Biochemist: What is the target, and where does the binder sit?

Structural biologist: It is a TerB family tellurite resistance protein from Micromonosporaceae, possibly a single domain. The binder, a nanobody, covers a patch of helices and neighboring loops. Every binding effect here is a prediction from modeled structures, not a measurement.

Biochemist: These are the sequences, with the nanobody numbered straight along its chain.

Target: MIAYIRTMVKGEHAENDRIEARLDDQGWEGFGTLLGAVFYFAVNRRFPDGASPDEVIRFVSEMRRMTTGGPETDATSAEKLIMAALDPSIDTDIDPHVAGRVQGLTILHTLGADTVSDEELDALLTEAAALASRI

Starting nanobody: QVQLVESGGGSVQAGGSLRLSCAASGYTGSILAMAWFRQAPGKGDERVAVINIYNGRTNYADSVKGRFTISQDNAKNTVYLQMNSLKPEDTALYYCASFNLSEDPFFDTNWGQGTQVTVSS

Each swap is in the nanobody. What happens with asparagine in place of Leu32 and phenylalanine in place of Leu101?

Structural biologist: Leu32 in CDR1 rests against the target's Tyr40, Pro88 and Leu131, while Leu101 in CDR3 covers Thr33, Gly36, Ala37, Leu131 and Ile135. The mutant is predicted to bind far worse than the start, with no reliable pose. Polarity at one greasy spot or bulk at the other could be responsible.

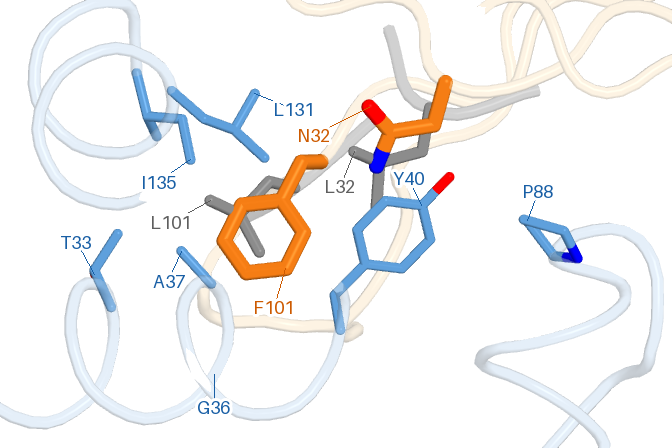
Asn32 and Phe101 near target Tyr40, Pro88 and Leu131, with old side chains gray, new ones orange and target residues blue. Only one of the repeated predictions is pictured each time, with dashes for its possible hydrogen bonds; a bond that most other predictions lack is treated as absent in the text.

Biochemist: And serine in place of Gly29, with histidine in place of Asn52?

Structural biologist: Gly29 in CDR1 hydrogen-bonds through its backbone to target Arg134; Asn52 in CDR2 grazes Tyr40, Asn44, Leu86 and Pro88. Predicted binding is much weaker, and no convincing complex emerges. Either larger residue might crowd its surroundings.

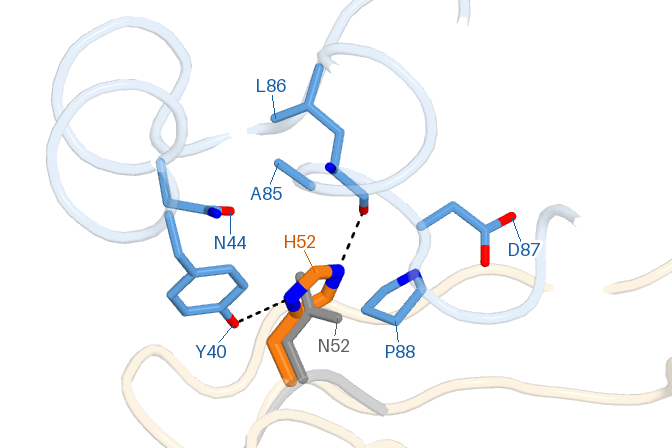
His52 near target Tyr40, Asn44 and Leu86.

Biochemist: What about leucine in place of Phe107 and glutamate in place of Asp108?

Structural biologist: Both are in CDR3. Phe107 lies against target Ala84 and Pro88, and Asp108 has no lasting contact. This mutant is predicted to bind better and becomes the running best. Leu107 keeps Pro88, Glu108 stays free, and the nanobody's Phe106 gains target Leu81, although its Tyr54 loses Leu131. A smaller residue at 107 may let the loop settle.

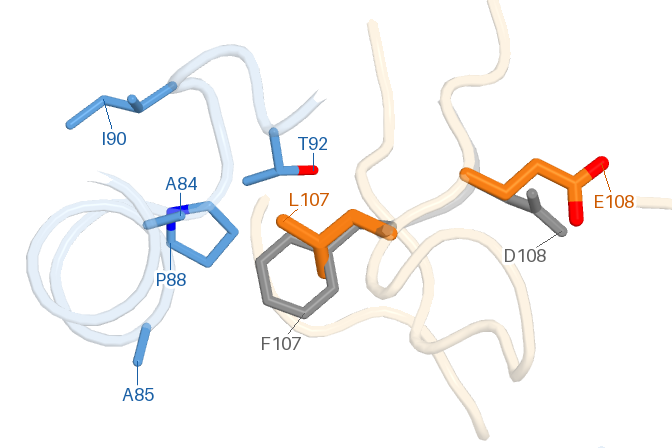
Leu107 and Glu108 with target Ala84 and Pro88.

Biochemist: From there, threonine in place of Asn55 and threonine in place of Leu107?

Structural biologist: Asn55 in CDR2 hydrogen-bonds to target Asn44, and Leu107 touches Pro88. Predicted binding is stronger, so both swaps enter the running best. Thr55 now leans on Asn44, while Thr107 hydrogen-bonds to the Pro88 backbone. The nanobody's Tyr54 regains Leu131 and its Phe106 reaches Tyr40. Threonine's compact shape and hydroxyl plausibly suit these spots, but neither swap can take sole credit.

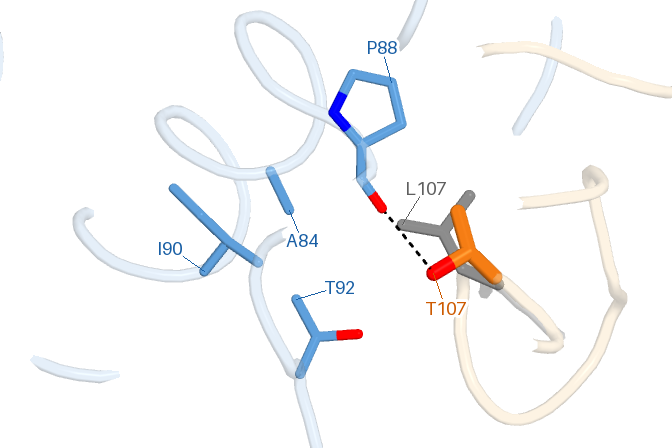
Thr107 beside target Ala84, Pro88 and Ile90.

Biochemist: How about asparagine in place of Gly29 and leucine in place of Thr55?

Structural biologist: Gly29 has its backbone bond to target Arg134, and Thr55 sits against Asn44. The pair is predicted to bind more weakly. Leu55 keeps Asn44, but Asn29 only brushes Leu131, Ser133 and Ile135, and both it and the nanobody's Tyr54 lack the former bonds to Arg134. A side chain at 29 may disturb that corner.

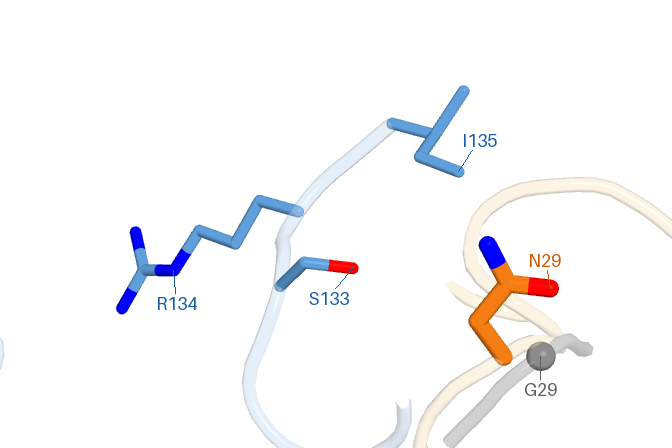
Asn29 near target Ser133, Arg134 and Ile135.

Biochemist: Suppose we put leucine in place of Phe99 and lysine in place of Thr107?

Structural biologist: Phe99 in CDR3 lies over target Pro88 and Ser89, and Thr107 bonds to the Pro88 backbone. Predicted binding is far weaker, without a dependable pose. Aromatic rings stack well on proline, so losing one may hurt, as may a long, charged lysine beside the same loop.

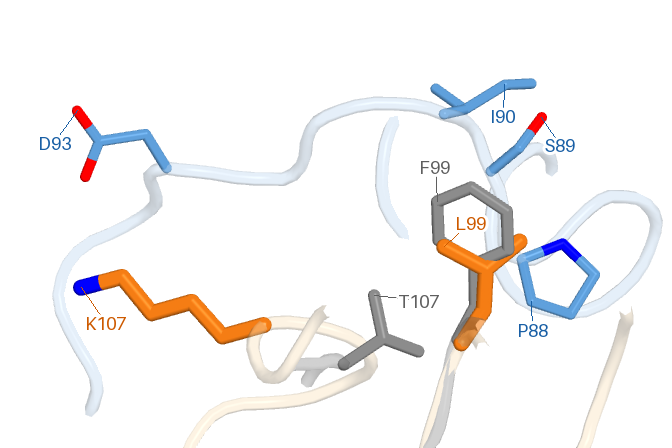
Leu99 and Lys107 near target Pro88, Ser89 and Ile90.

Biochemist: What of arginine in place of Ser30 and tryptophan in place of Phe99?

Structural biologist: Ser30 in CDR1 touches target Ile135, and Phe99 covers Pro88 and Ser89. Predicted binding is about the same, so the running best stands. Trp99 keeps both partners. Arg30 reaches Thr33 and Leu131 and bonds to the backbones of Ala132 and Arg134. Meanwhile the nanobody's Gly29 trades Arg134 for Ile135, and its Asp104 loses Pro96. Gains and losses may cancel.

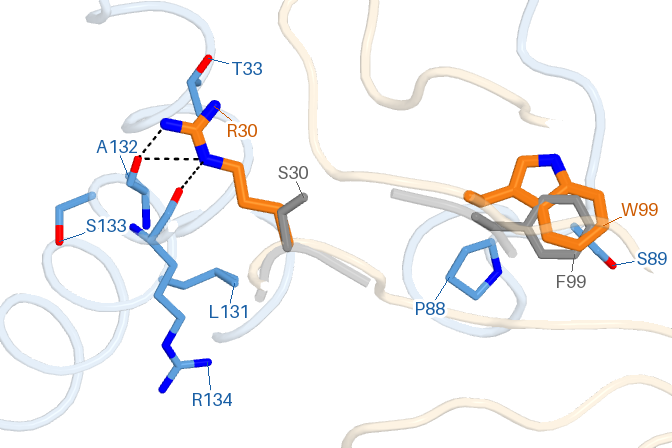
Arg30 and Trp99 with target Thr33, Pro88, Ser89 and Arg134.

Biochemist: And serine in place of Phe99, alongside tryptophan in place of Phe106?

Structural biologist: Phe99 rests on the target's Pro88 and Ser89. Phe106 in CDR3 nestles among Gly36, Phe39, Tyr40, Leu81, Ala84 and Ala85. The mutant is predicted to bind much worse and has no trustworthy placement. Serine removes the ring over the proline, and tryptophan may overfill the hollow between helices.

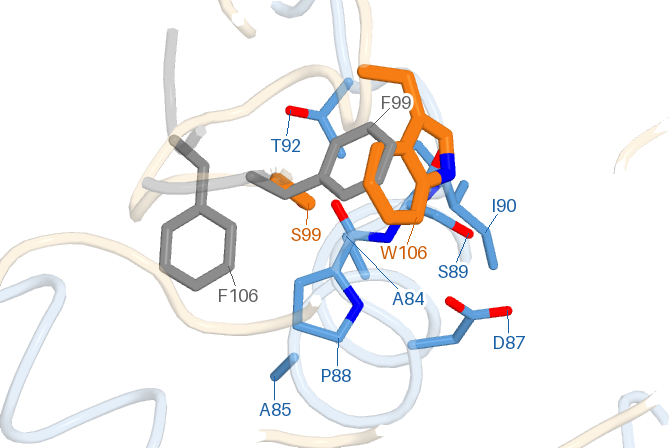
Ser99 and Trp106 laid onto the earlier design's pose, near target Ala84, Ala85 and Pro88.

Biochemist: Does anything change with threonine in place of Asn52 and isoleucine in place of Pro105?

Structural biologist: In the running best, Asn52 hydrogen-bonds to target Tyr40, while Pro105 in CDR3 skims Thr92. Together the swaps are predicted to bind worse. Thr52 touches Tyr40 without the bond. Ile105 meets Pro96 and bonds through its backbone to Thr92, and the nanobody's Glu103 adds contacts with Gly30, Gly32 and Thr33. The lost Tyr40 bond may outweigh these additions.

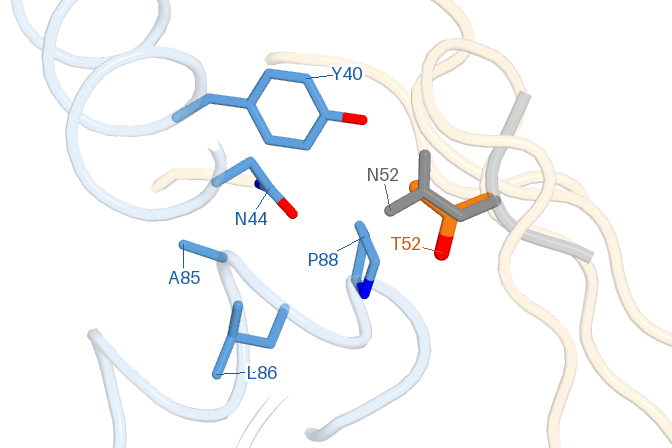
Thr52 near target Tyr40, Asn44 and Leu86.

Biochemist: What about phenylalanine in place of Leu32 and threonine in place of Asp104?

Structural biologist: Leu32 fits among target Tyr40, Pro88 and Leu131; Asp104 in CDR3 touches Pro96. Predicted binding is much weaker, and the pose is uncertain. Phenylalanine is still hydrophobic, so shape may matter at 32, though Thr104 could also be responsible.

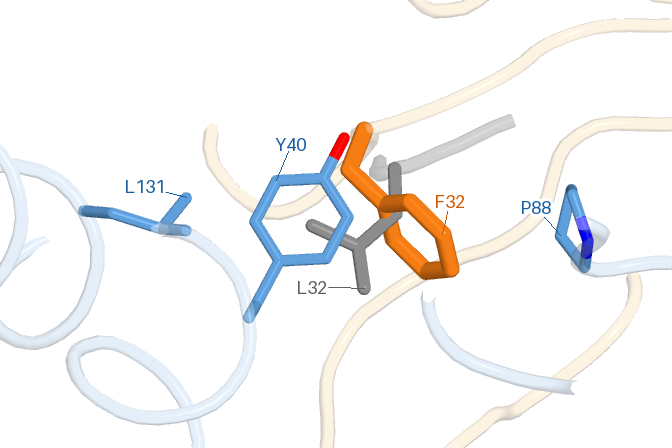
Phe32 with target Tyr40, Pro88 and Leu131.

Biochemist: And tyrosine in place of Phe99, with threonine in place of Pro105?

Structural biologist: Phe99 contacts target Pro88 and Ser89, and Pro105 scarcely reaches Thr92. Predicted binding is essentially unchanged, and neither swap is kept. Tyr99 preserves the ring's contacts, while Thr105 only grazes Thr92 and Ile94. Elsewhere in the nanobody, Arg57 and Glu103 gain contacts and Val50 loses Ser89. Position 99 seems to accept different aromatic rings.

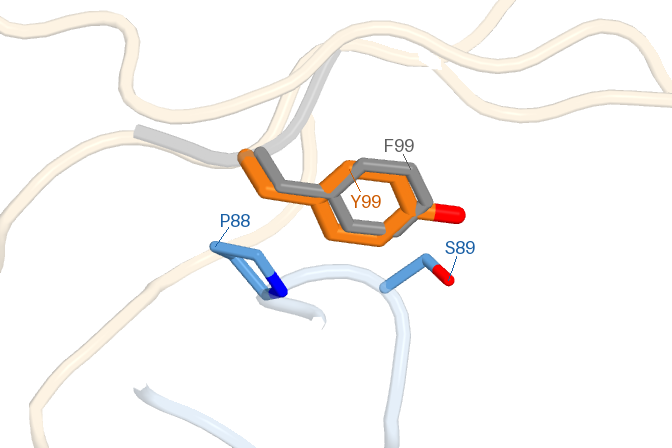
Tyr99 beside target Pro88 and Ser89.

Biochemist: How do tryptophan in place of Ser30 and lysine in place of Arg57 fare?

Structural biologist: Ser30 meets target Ile135. Arg57 in CDR2 touches Gly50 and hydrogen-bonds to Asn44 and the backbones of Pro48 and Leu86. This mutant is predicted to bind far more weakly. Trp30 shifts to Thr33, and Lys57 touches Asp49 but retains only the Pro48 bond. Lysine preserves the charge, yet probably cannot bridge separate partners as arginine's broad tip does.

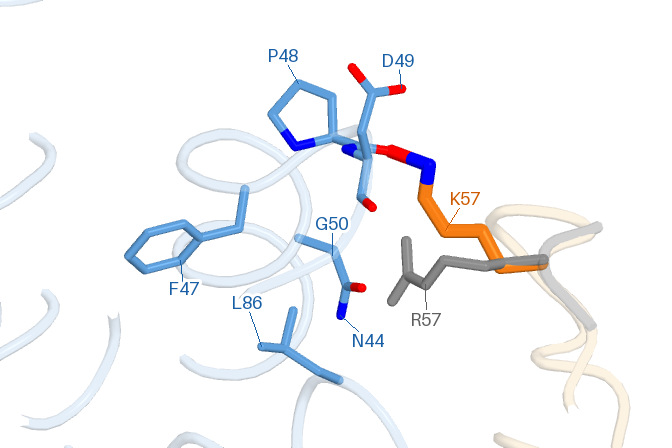
Lys57 among target Asn44, Pro48, Asp49 and Leu86.

Biochemist: What happens with tyrosine in place of Leu32 and threonine in place of Glu103?

Structural biologist: Leu32 sits between target Tyr40, Pro88 and Leu131, and Glu103 in CDR3 lies against Gly32. Predicted binding is far weaker, with no credible arrangement. Every replacement for Leu32 so far accompanies such a result, suggesting a snug site, although each comes with another swap.

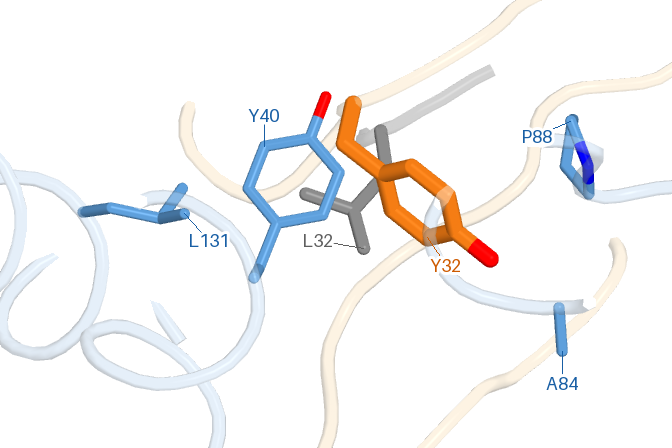
Tyr32 near target Tyr40, Pro88 and Leu131.

Biochemist: And serine in place of Asn52, plus aspartate in place of Tyr54?

Structural biologist: Asn52 bonds to target Tyr40. Tyr54 in CDR2 lies against Tyr40, Phe41 and Leu131 and bonds to Arg134. The mutant is predicted to bind worse. Ser52 merely brushes Leu86 and Pro88, and Asp54 keeps only Tyr40. Small gains at the nanobody's Arg57 and Pro105 apparently cannot replace the lost bonds and aromatic packing.

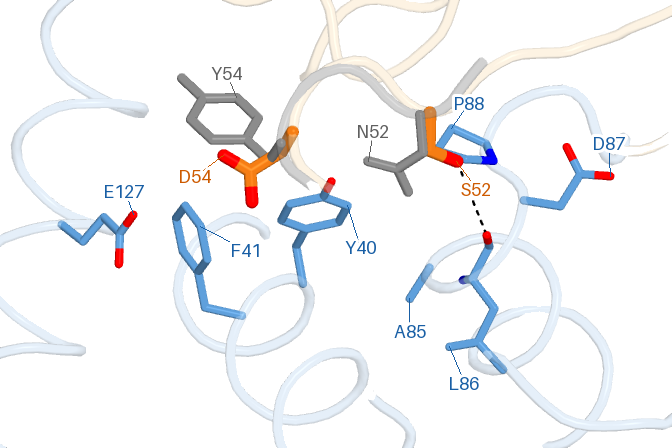
Ser52 and Asp54 with target Tyr40, Phe41 and Leu86.

Biochemist: What about aspartate in place of Asn52 and aspartate in place of Pro105?

Structural biologist: Asn52 has its bond to target Tyr40, while Pro105 hardly meets Thr92. This mutant is predicted to bind more tightly and is the new running best. Asp52, shaped like asparagine, keeps the bond. Asp105 bonds to Thr92 and the backbones of Asp93 and Ile94, which may outweigh repulsion from Asp93. The nanobody's Arg57 gains Phe47 and its Glu103 gains Gly30, though Gly29 lets go of Arg134.

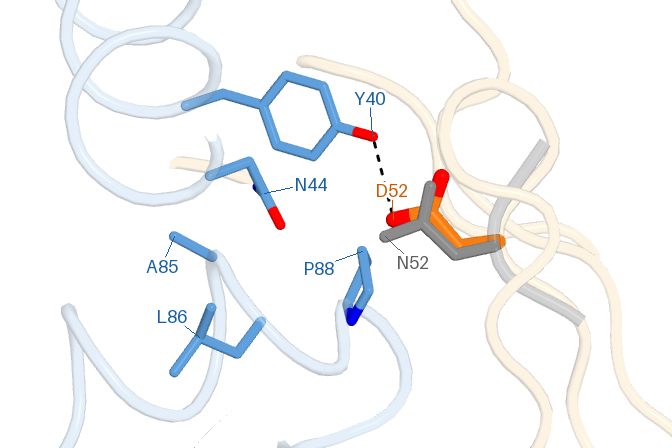
Asp52 near target Tyr40, Asn44 and Leu86.

Biochemist: And asparagine in place of Ser102, with valine in place of Phe106?

Structural biologist: Ser102 in CDR3 grazes target Gly32 and Thr33, and Phe106 fills its hollow between the helices. Predicted binding is much weaker. Val106 retains only Leu81, and Asn102 brushes Ile135. The nanobody's Leu101 trades Thr33 for Ile135, Glu103 loses Gly30, and Gly29 recovers Arg134. Valine probably leaves the hollow underfilled.

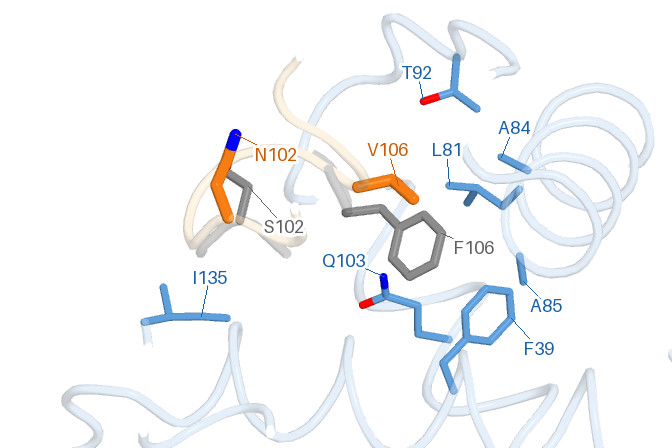
Val106 and Asn102 with target Phe39, Leu81, Ala84 and Ile135.

Biochemist: Which design comes out best overall?

Structural biologist: The one carrying Asp52, Thr55, Asp105, Thr107 and Glu108. It is predicted to bind far better than the start, with a confidently modeled interface.

Final nanobody: QVQLVESGGGSVQAGGSLRLSCAASGYTGSILAMAWFRQAPGKGDERVAVIDIYTGRTNYADSVKGRFTISQDNAKNTVYLQMNSLKPEDTALYYCASFNLSEDDFTETNWGQGTQVTVSS

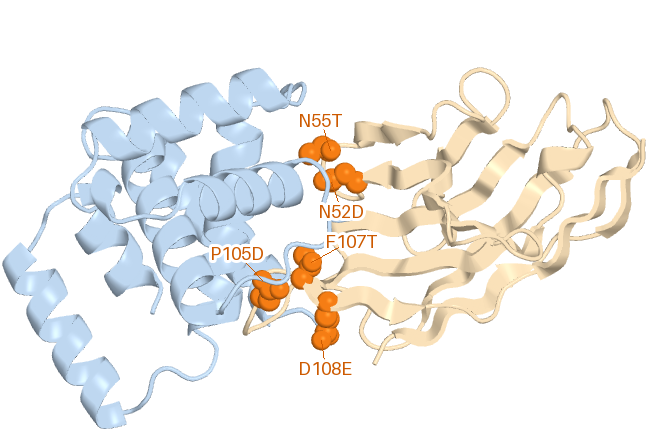
The final complex, with the target pale blue, the nanobody pale orange and side chains that differ from the start as orange spheres.

Biochemist: So what does this target want from a binder?

Structural biologist: The predictions favor a closely fitted hydrophobic center. In the nanobody, that means leucine at 32 against target Tyr40, Pro88 and Leu131, leucine at 101 along the helix, an aromatic ring at 99 over Pro88, tyrosine at 54 against Phe41, and phenylalanine at 106 between the helices.

Around it they favor well-placed polar groups: aspartate or asparagine at 52 for target Tyr40, arginine at 57 for Asn44 and nearby backbone, aspartate at 105 for the Thr92 loop, and threonine at 55 and 107. The nanobody's Glu103 holds the backbone around target Gly32, and its framework Arg47, never varied, forms a salt bridge with Asp87.

They disfavor replacing Gly29 or Leu32, removing the ring at 54 or 99, resizing Phe106, and lysine at 57 or 107. Because the swaps come in pairs, each preference remains an inference.